Scientist: This site sets a leucine-rich helix beside exposed tryptophans and partly polar strands. How does one binder suit both oily and hydrogen-bonding surfaces?

The target, a C-type lysozyme inhibitor domain-containing protein from Cyanophyceae: MSPLLLVLALMAQASPWWENYDTTESFLCPNRGRVLLERNDSQASLISGGYRSTYFREPSQLPGIRYRNQGRSLILKGDILTLEQLPSRIQCTRTERV

The starting minibinder: SWSSGLSPEQRRAARRLKEILREEARERGGGADRRVARIIAAAKRDPEVARRMRDELRYIRENNDLSPEAIEIIELLIILAQ

Colleague: It spreads the work over four helices. All structures and binding changes here are computed, not measured. Each mutant is compared with the reference, the best design so far.

Scientist: Take binder arginine 28 to glutamate and glutamate 48 to aspartate. Arg28 touches target Ser2; Glu48 bonds to target Asn69 and Arg72.

Colleague: Predicted binding is much stronger, and this becomes the reference. Glu28 meets target Leu5. Asp48 gives up the Arg72 salt bridge but hydrogen-bonds to target Asn69 and the Thr54 backbone. Its shorter reach may suit that strand, though either swap could be responsible.

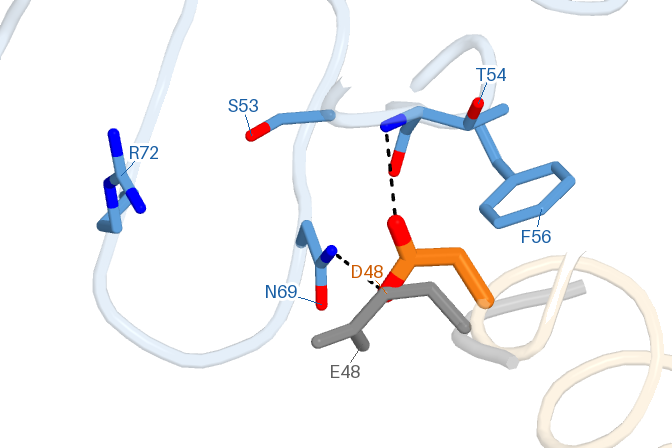
Glutamate 48 to aspartate, old side chain gray and new orange, with target Thr54, Asn69 and Arg72 in blue. Dashes in these pictures mark polar contacts in a single prediction; the text follows the consensus of the predictions, so the two can differ.

Scientist: And arginine 52 to histidine, in the binder's third helix against target Phe56?

Colleague: A predicted gain, so it stays. His52 touches target Trp17 as well as Phe56, and a compact ring plausibly fits these aromatics better.

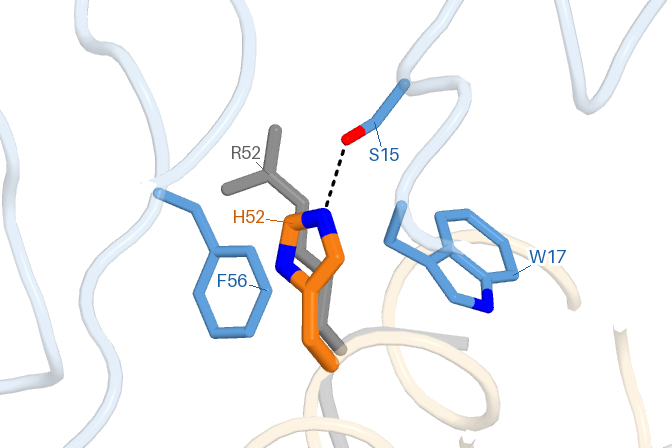
Arginine 52 to histidine, near target Trp17 and Phe56.

Scientist: In the second helix: arginine 35 to leucine, arginine 38 to glutamate and isoleucine 39 to phenylalanine? The originals contact target Leu8, the Trp18 backbone, and Met11 and Trp18, respectively.

Colleague: That is computed to be highly unfavorable. The pose shifts, Glu38 loses the backbone bond, and Phe39 trades target Trp18 for Trp17. The blame cannot be divided.

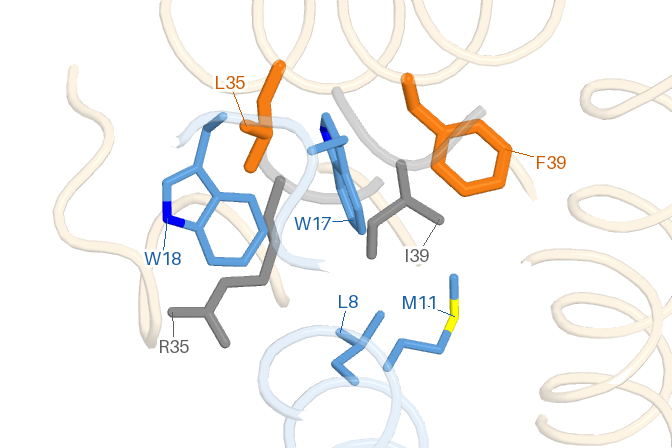
Leu35 and Phe39 swapped in, near target Leu8, Trp17 and Trp18.

Scientist: Just arginine 35 to leucine and isoleucine 39 to phenylalanine, then?

Colleague: Again a large predicted loss, so Glu38 is not needed for it. Leu35 keeps target Leu8, but binder Val36 and Glu24 lose packing against the target helix.

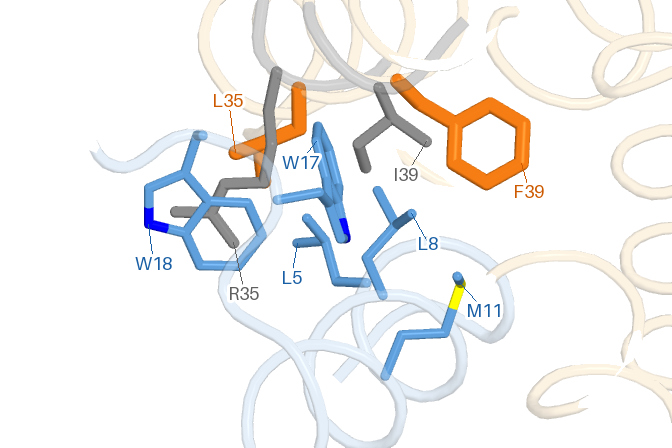
Leu35 and Phe39 swapped in, near target Leu5, Leu8 and Met11.

Scientist: What about arginine 51 to tyrosine, glutamate 69 to tryptophan and leucine 77 to lysine? They currently touch target Gln70, Pro3 and Met11, in that order.

Colleague: Predicted binding is far weaker, with no reliable placement of the binder. Charge beside the methionine could be costly, but that is conjecture.

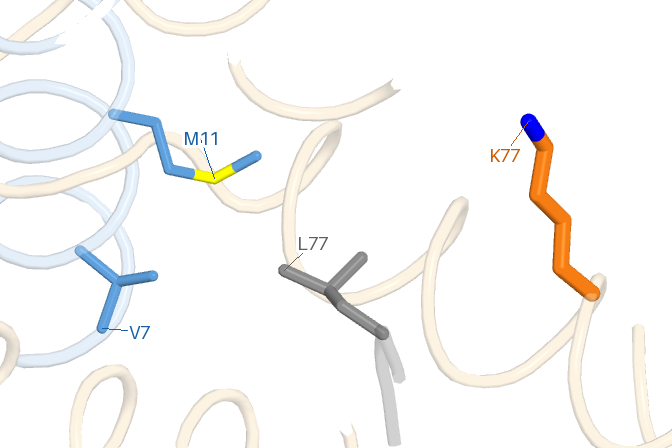
Leucine 77 to lysine, overlaid on the earlier pose near target Val7 and Met11.

Scientist: Isoleucine 39 to phenylalanine alone, from its place against target Met11 and Trp18?

Colleague: It is predicted to be strongly deleterious. The ring reaches target Trp17, while binder Val49 loses that tryptophan and Val36 leaves target Leu8. In these surroundings, the extra bulk seems to displace neighbors.

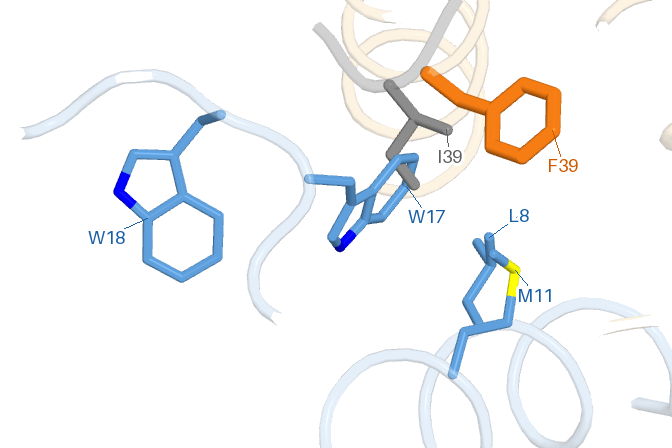
Isoleucine 39 to phenylalanine, among target Met11, Trp17 and Trp18.

Scientist: Consider glutamate 24 to glutamine, aspartate 48 to serine and isoleucine 73 to leucine. Glu24 bonds to target Ser2, Asp48 to target Thr54 and Asn69, and Ile73 covers target Pro3, Leu4 and Val7.

Colleague: The predicted loss is large. Gln24 drops its hydrogen bond, Ser48 hardly reaches the strands, and Leu73 misses Pro3. Any of these might matter.

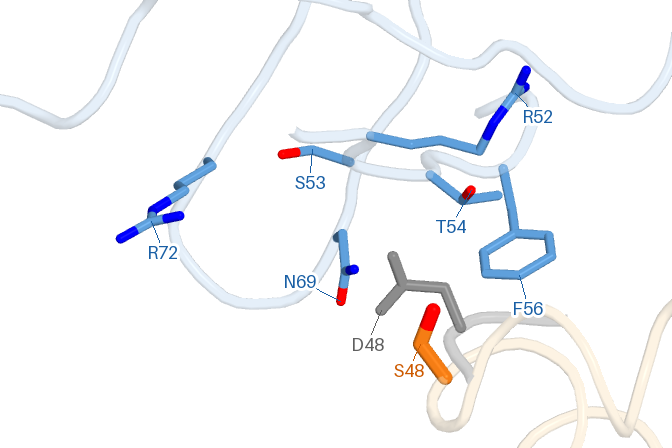
Aspartate 48 to serine, near target Thr54, Phe56 and Asn69.

Scientist: Arginine 38 to glutamate with glutamate 56 to arginine? One bonds to the target's Trp18 backbone, and the other lies against its Trp17.

Colleague: Predicted binding is weaker. Glu38 only grazes Trp18 and Arg56 turns to target Gln13, so looser contact with the tryptophans may be the cost.

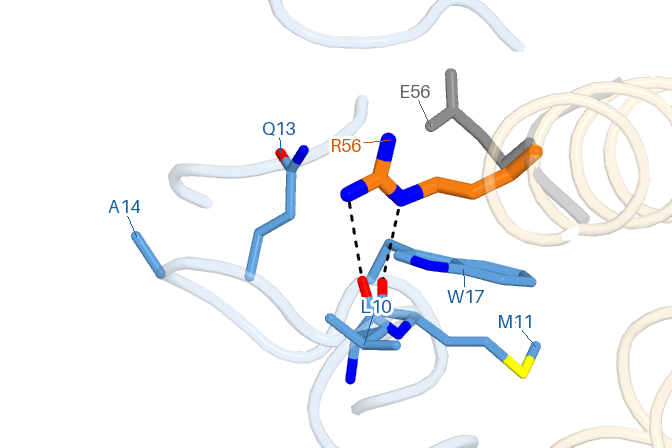
Glutamate 56 to arginine, near target Gln13 and Trp17.

Scientist: How do valine 49 to leucine and arginine 51 to glutamate fare? Val49 rests on target Trp17 and Phe56; Arg51 hydrogen-bonds to target Gln70.

Colleague: The pair is computed to be very unfavorable. Leu49 keeps both partners, but Glu51 scarcely reaches Gln70. The missing bond or crowding by leucine could explain it.

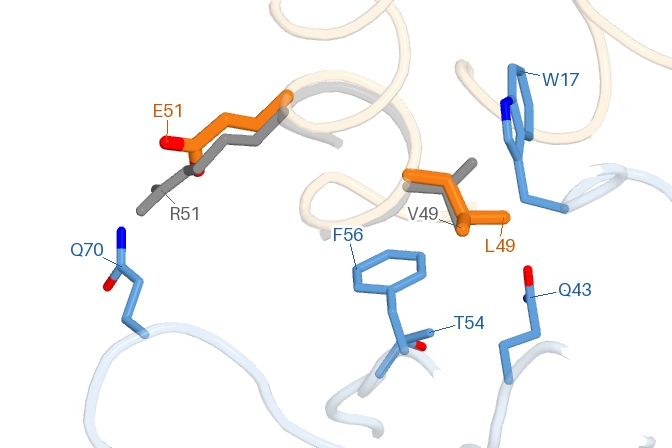
Leu49 and Glu51 swapped in, near target Trp17, Phe56 and Gln70.

Scientist: Suppose aspartate 48, bonded to target Thr54 and Asn69, goes to tryptophan.

Colleague: Predicted binding is much weaker. The ring lies against target Phe56, Asn69 and Gln70, but both hydrogen bonds vanish, as does binder Asp46's bond to Thr54. Bulk apparently cannot replace that polar fit.

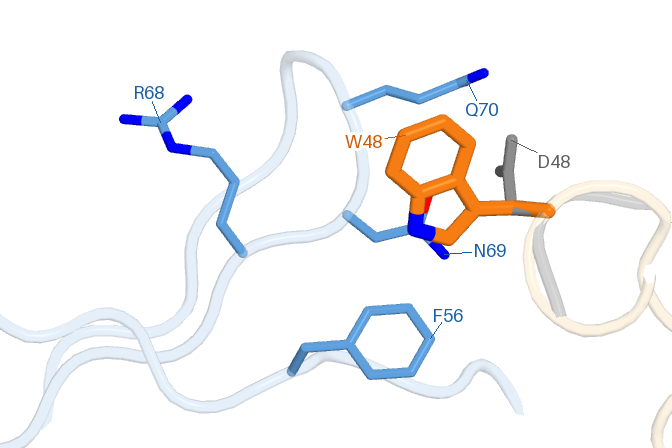
Aspartate 48 to tryptophan, with the old binder overlaid on the new pose near target Phe56, Asn69 and Gln70.

Scientist: And isoleucine 73 to glutamate, in the fourth helix over target Pro3, Leu4 and Val7?

Colleague: A large predicted loss. Glu73 gains a hydrogen bond to the Leu4 backbone but abandons Val7. Desolvating a carboxylate on this oily patch probably costs more than the bond repays.

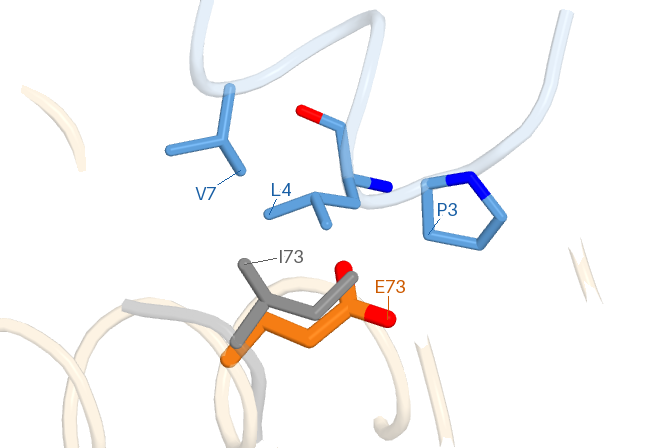
Isoleucine 73 to glutamate, near target Pro3, Leu4 and Val7.

Scientist: Now glutamate 28 to arginine, arginine 38 to glutamate and isoleucine 39 to phenylalanine. Glu28 brushes target Leu5, Arg38 bonds to the target's Trp18 backbone, and Ile39 touches target Met11 and Trp18.

Colleague: This is predicted to be beneficial and becomes the reference. Arg28 regains target Ser2, Phe39 spans target Met11 and Trp17, and Glu38 makes little contact. Binder Arg35 forms a backbone hydrogen bond with Trp17. Since Phe39 alone is a predicted loss, its effect appears to depend on the accompanying swaps.

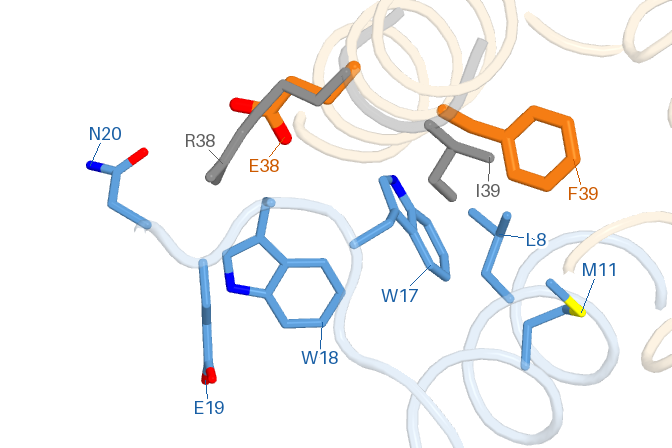
Glu38 and Phe39 swapped in, near target Met11, Trp17 and Trp18.

Scientist: Aspartate 46 to leucine, valine 49 to threonine and serine 67 to leucine? Asp46 bonds to target Thr54, Val49 touches target Phe56, and Ser67 skims target Pro3.

Colleague: Predicted binding is far weaker, and the docking is too uncertain to read contacts. Leucine cannot make Asp46's side-chain hydrogen bond, which may contribute.

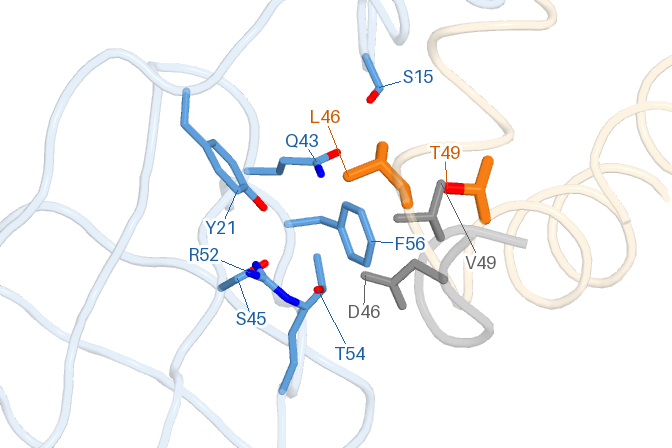
Leu46 and Thr49 swapped in, overlaid on the earlier pose near target Thr54 and Phe56.

Scientist: Phenylalanine 39 to isoleucine and methionine 53 to valine, both now against target Met11 and Trp17?

Colleague: That is computed to be strongly unfavorable. Ile39 keeps only Met11, and Val53 meets target Trp18 instead. Shrinking both probably leaves Trp17 poorly covered.

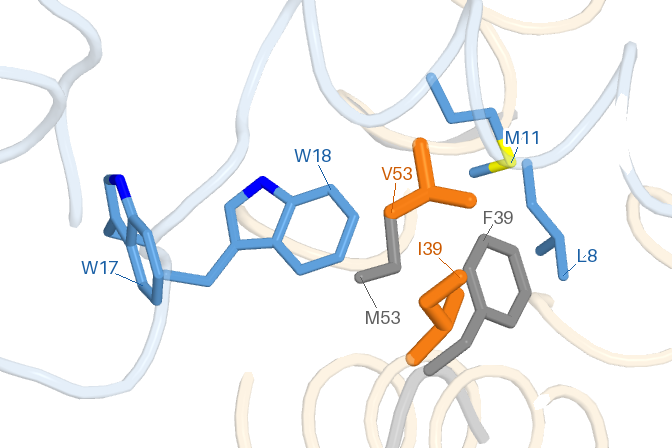
Ile39 and Val53 swapped in, near target Met11, Trp17 and Trp18.

Scientist: Take arginine 11 to glutamine, aspartate 48 to glutamate and histidine 52 to arginine. Arg11 has no lasting partner, Asp48 bonds to target Thr54 and Asn69, and His52 touches target Phe56.

Colleague: The predicted loss is large, and no dependable pose emerges. Two swaps undo earlier changes, consistent with a preference for the shorter residues there, though Gln11 is not separately assessed.

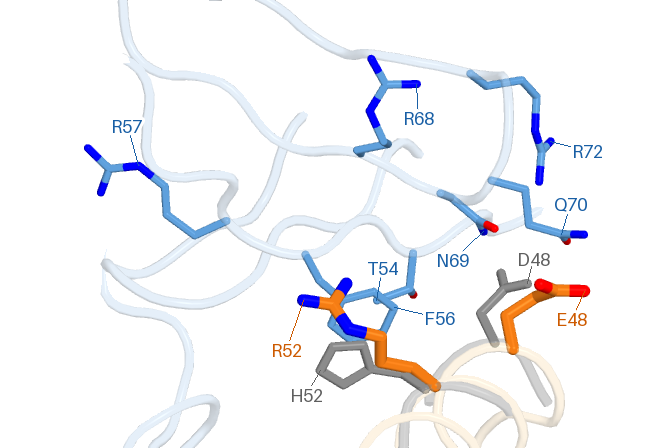
Glu48 and Arg52 swapped in, overlaid on the earlier pose near target Thr54, Phe56 and Asn69.

Scientist: Leucine 66 to tyrosine with glutamate 69 to aspartate? Leu66, in a loop, grazes target Leu6 and Leu10; Glu69 rests on target Pro3.

Colleague: They are predicted to be very deleterious. Tyr66 adds no firm contact and Asp69 loses Pro3. These small differences do not explain so large an effect.

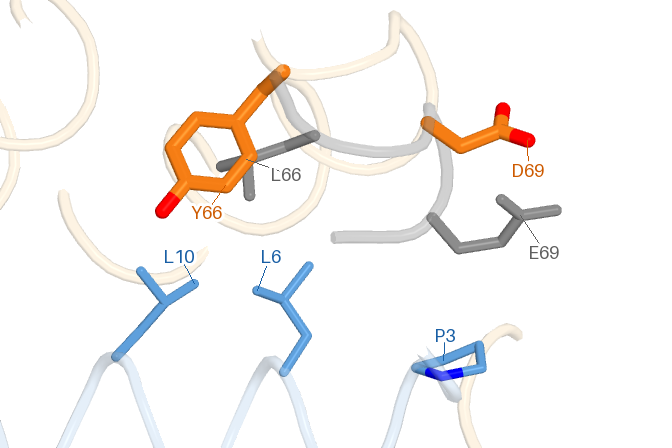
Tyr66 and Asp69 swapped in, near target Pro3, Leu6 and Leu10.

Scientist: What of glutamate 24 to methionine, in the first helix? It bonds to target Ser2 and lies against target Leu4 and Leu5.

Colleague: Predicted binding is weaker. Met24 touches all three but forms no hydrogen bond, suggesting that the bond matters.

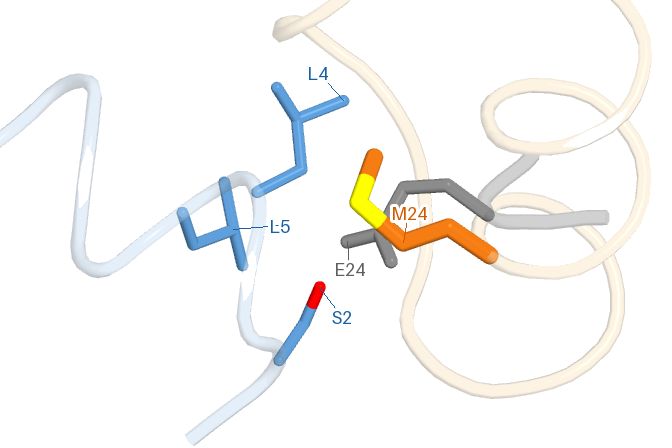
Glutamate 24 to methionine, near target Ser2, Leu4 and Leu5.

Scientist: Which design leads overall?

Colleague: The one carrying Glu38, Phe39, Asp48 and His52, with Arg28 restored. Its predicted binding is much stronger than the starting design's.

Its sequence: SWSSGLSPEQRRAARRLKEILREEARERGGGADRRVAEFIAAAKRDPDVARHMRDELRYIRENNDLSPEAIEIIELLIILAQ

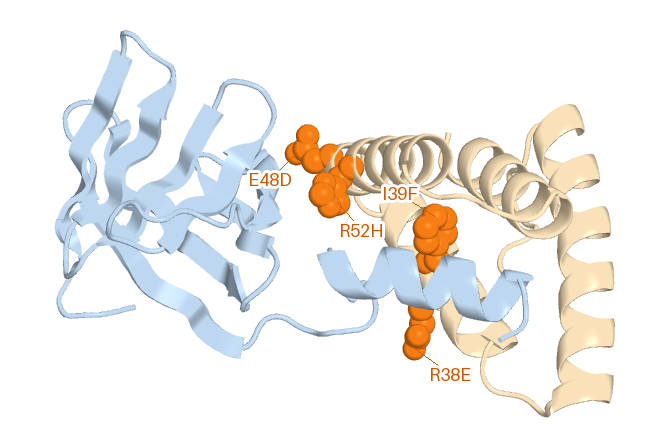
The final complex, with the target pale blue, the binder pale orange and side chains differing from the start as orange spheres.

Scientist: So what does this target want?

Colleague: The predictions favor nonpolar cover for its helix, from binder Val36, Leu57, Ile60, Ile73 and Ile74. Binder Met53 and Phe39 cover target Met11 and Trp17, although Phe39 is favored only alongside Arg28 and Glu38. Against target Phe56, the best design places compact Val49 and His52.

The polar edges favor well-placed hydrogen bonds: binder Glu24 to target Ser2, Asp46 and Asp48 to target Thr54, Asp48 to target Asn69, and, less certainly, Arg51 to target Gln70. Avoid a carboxylate at binder position 73, a bulky ring at 48, and trading the hydrogen bond at 24 for packing alone.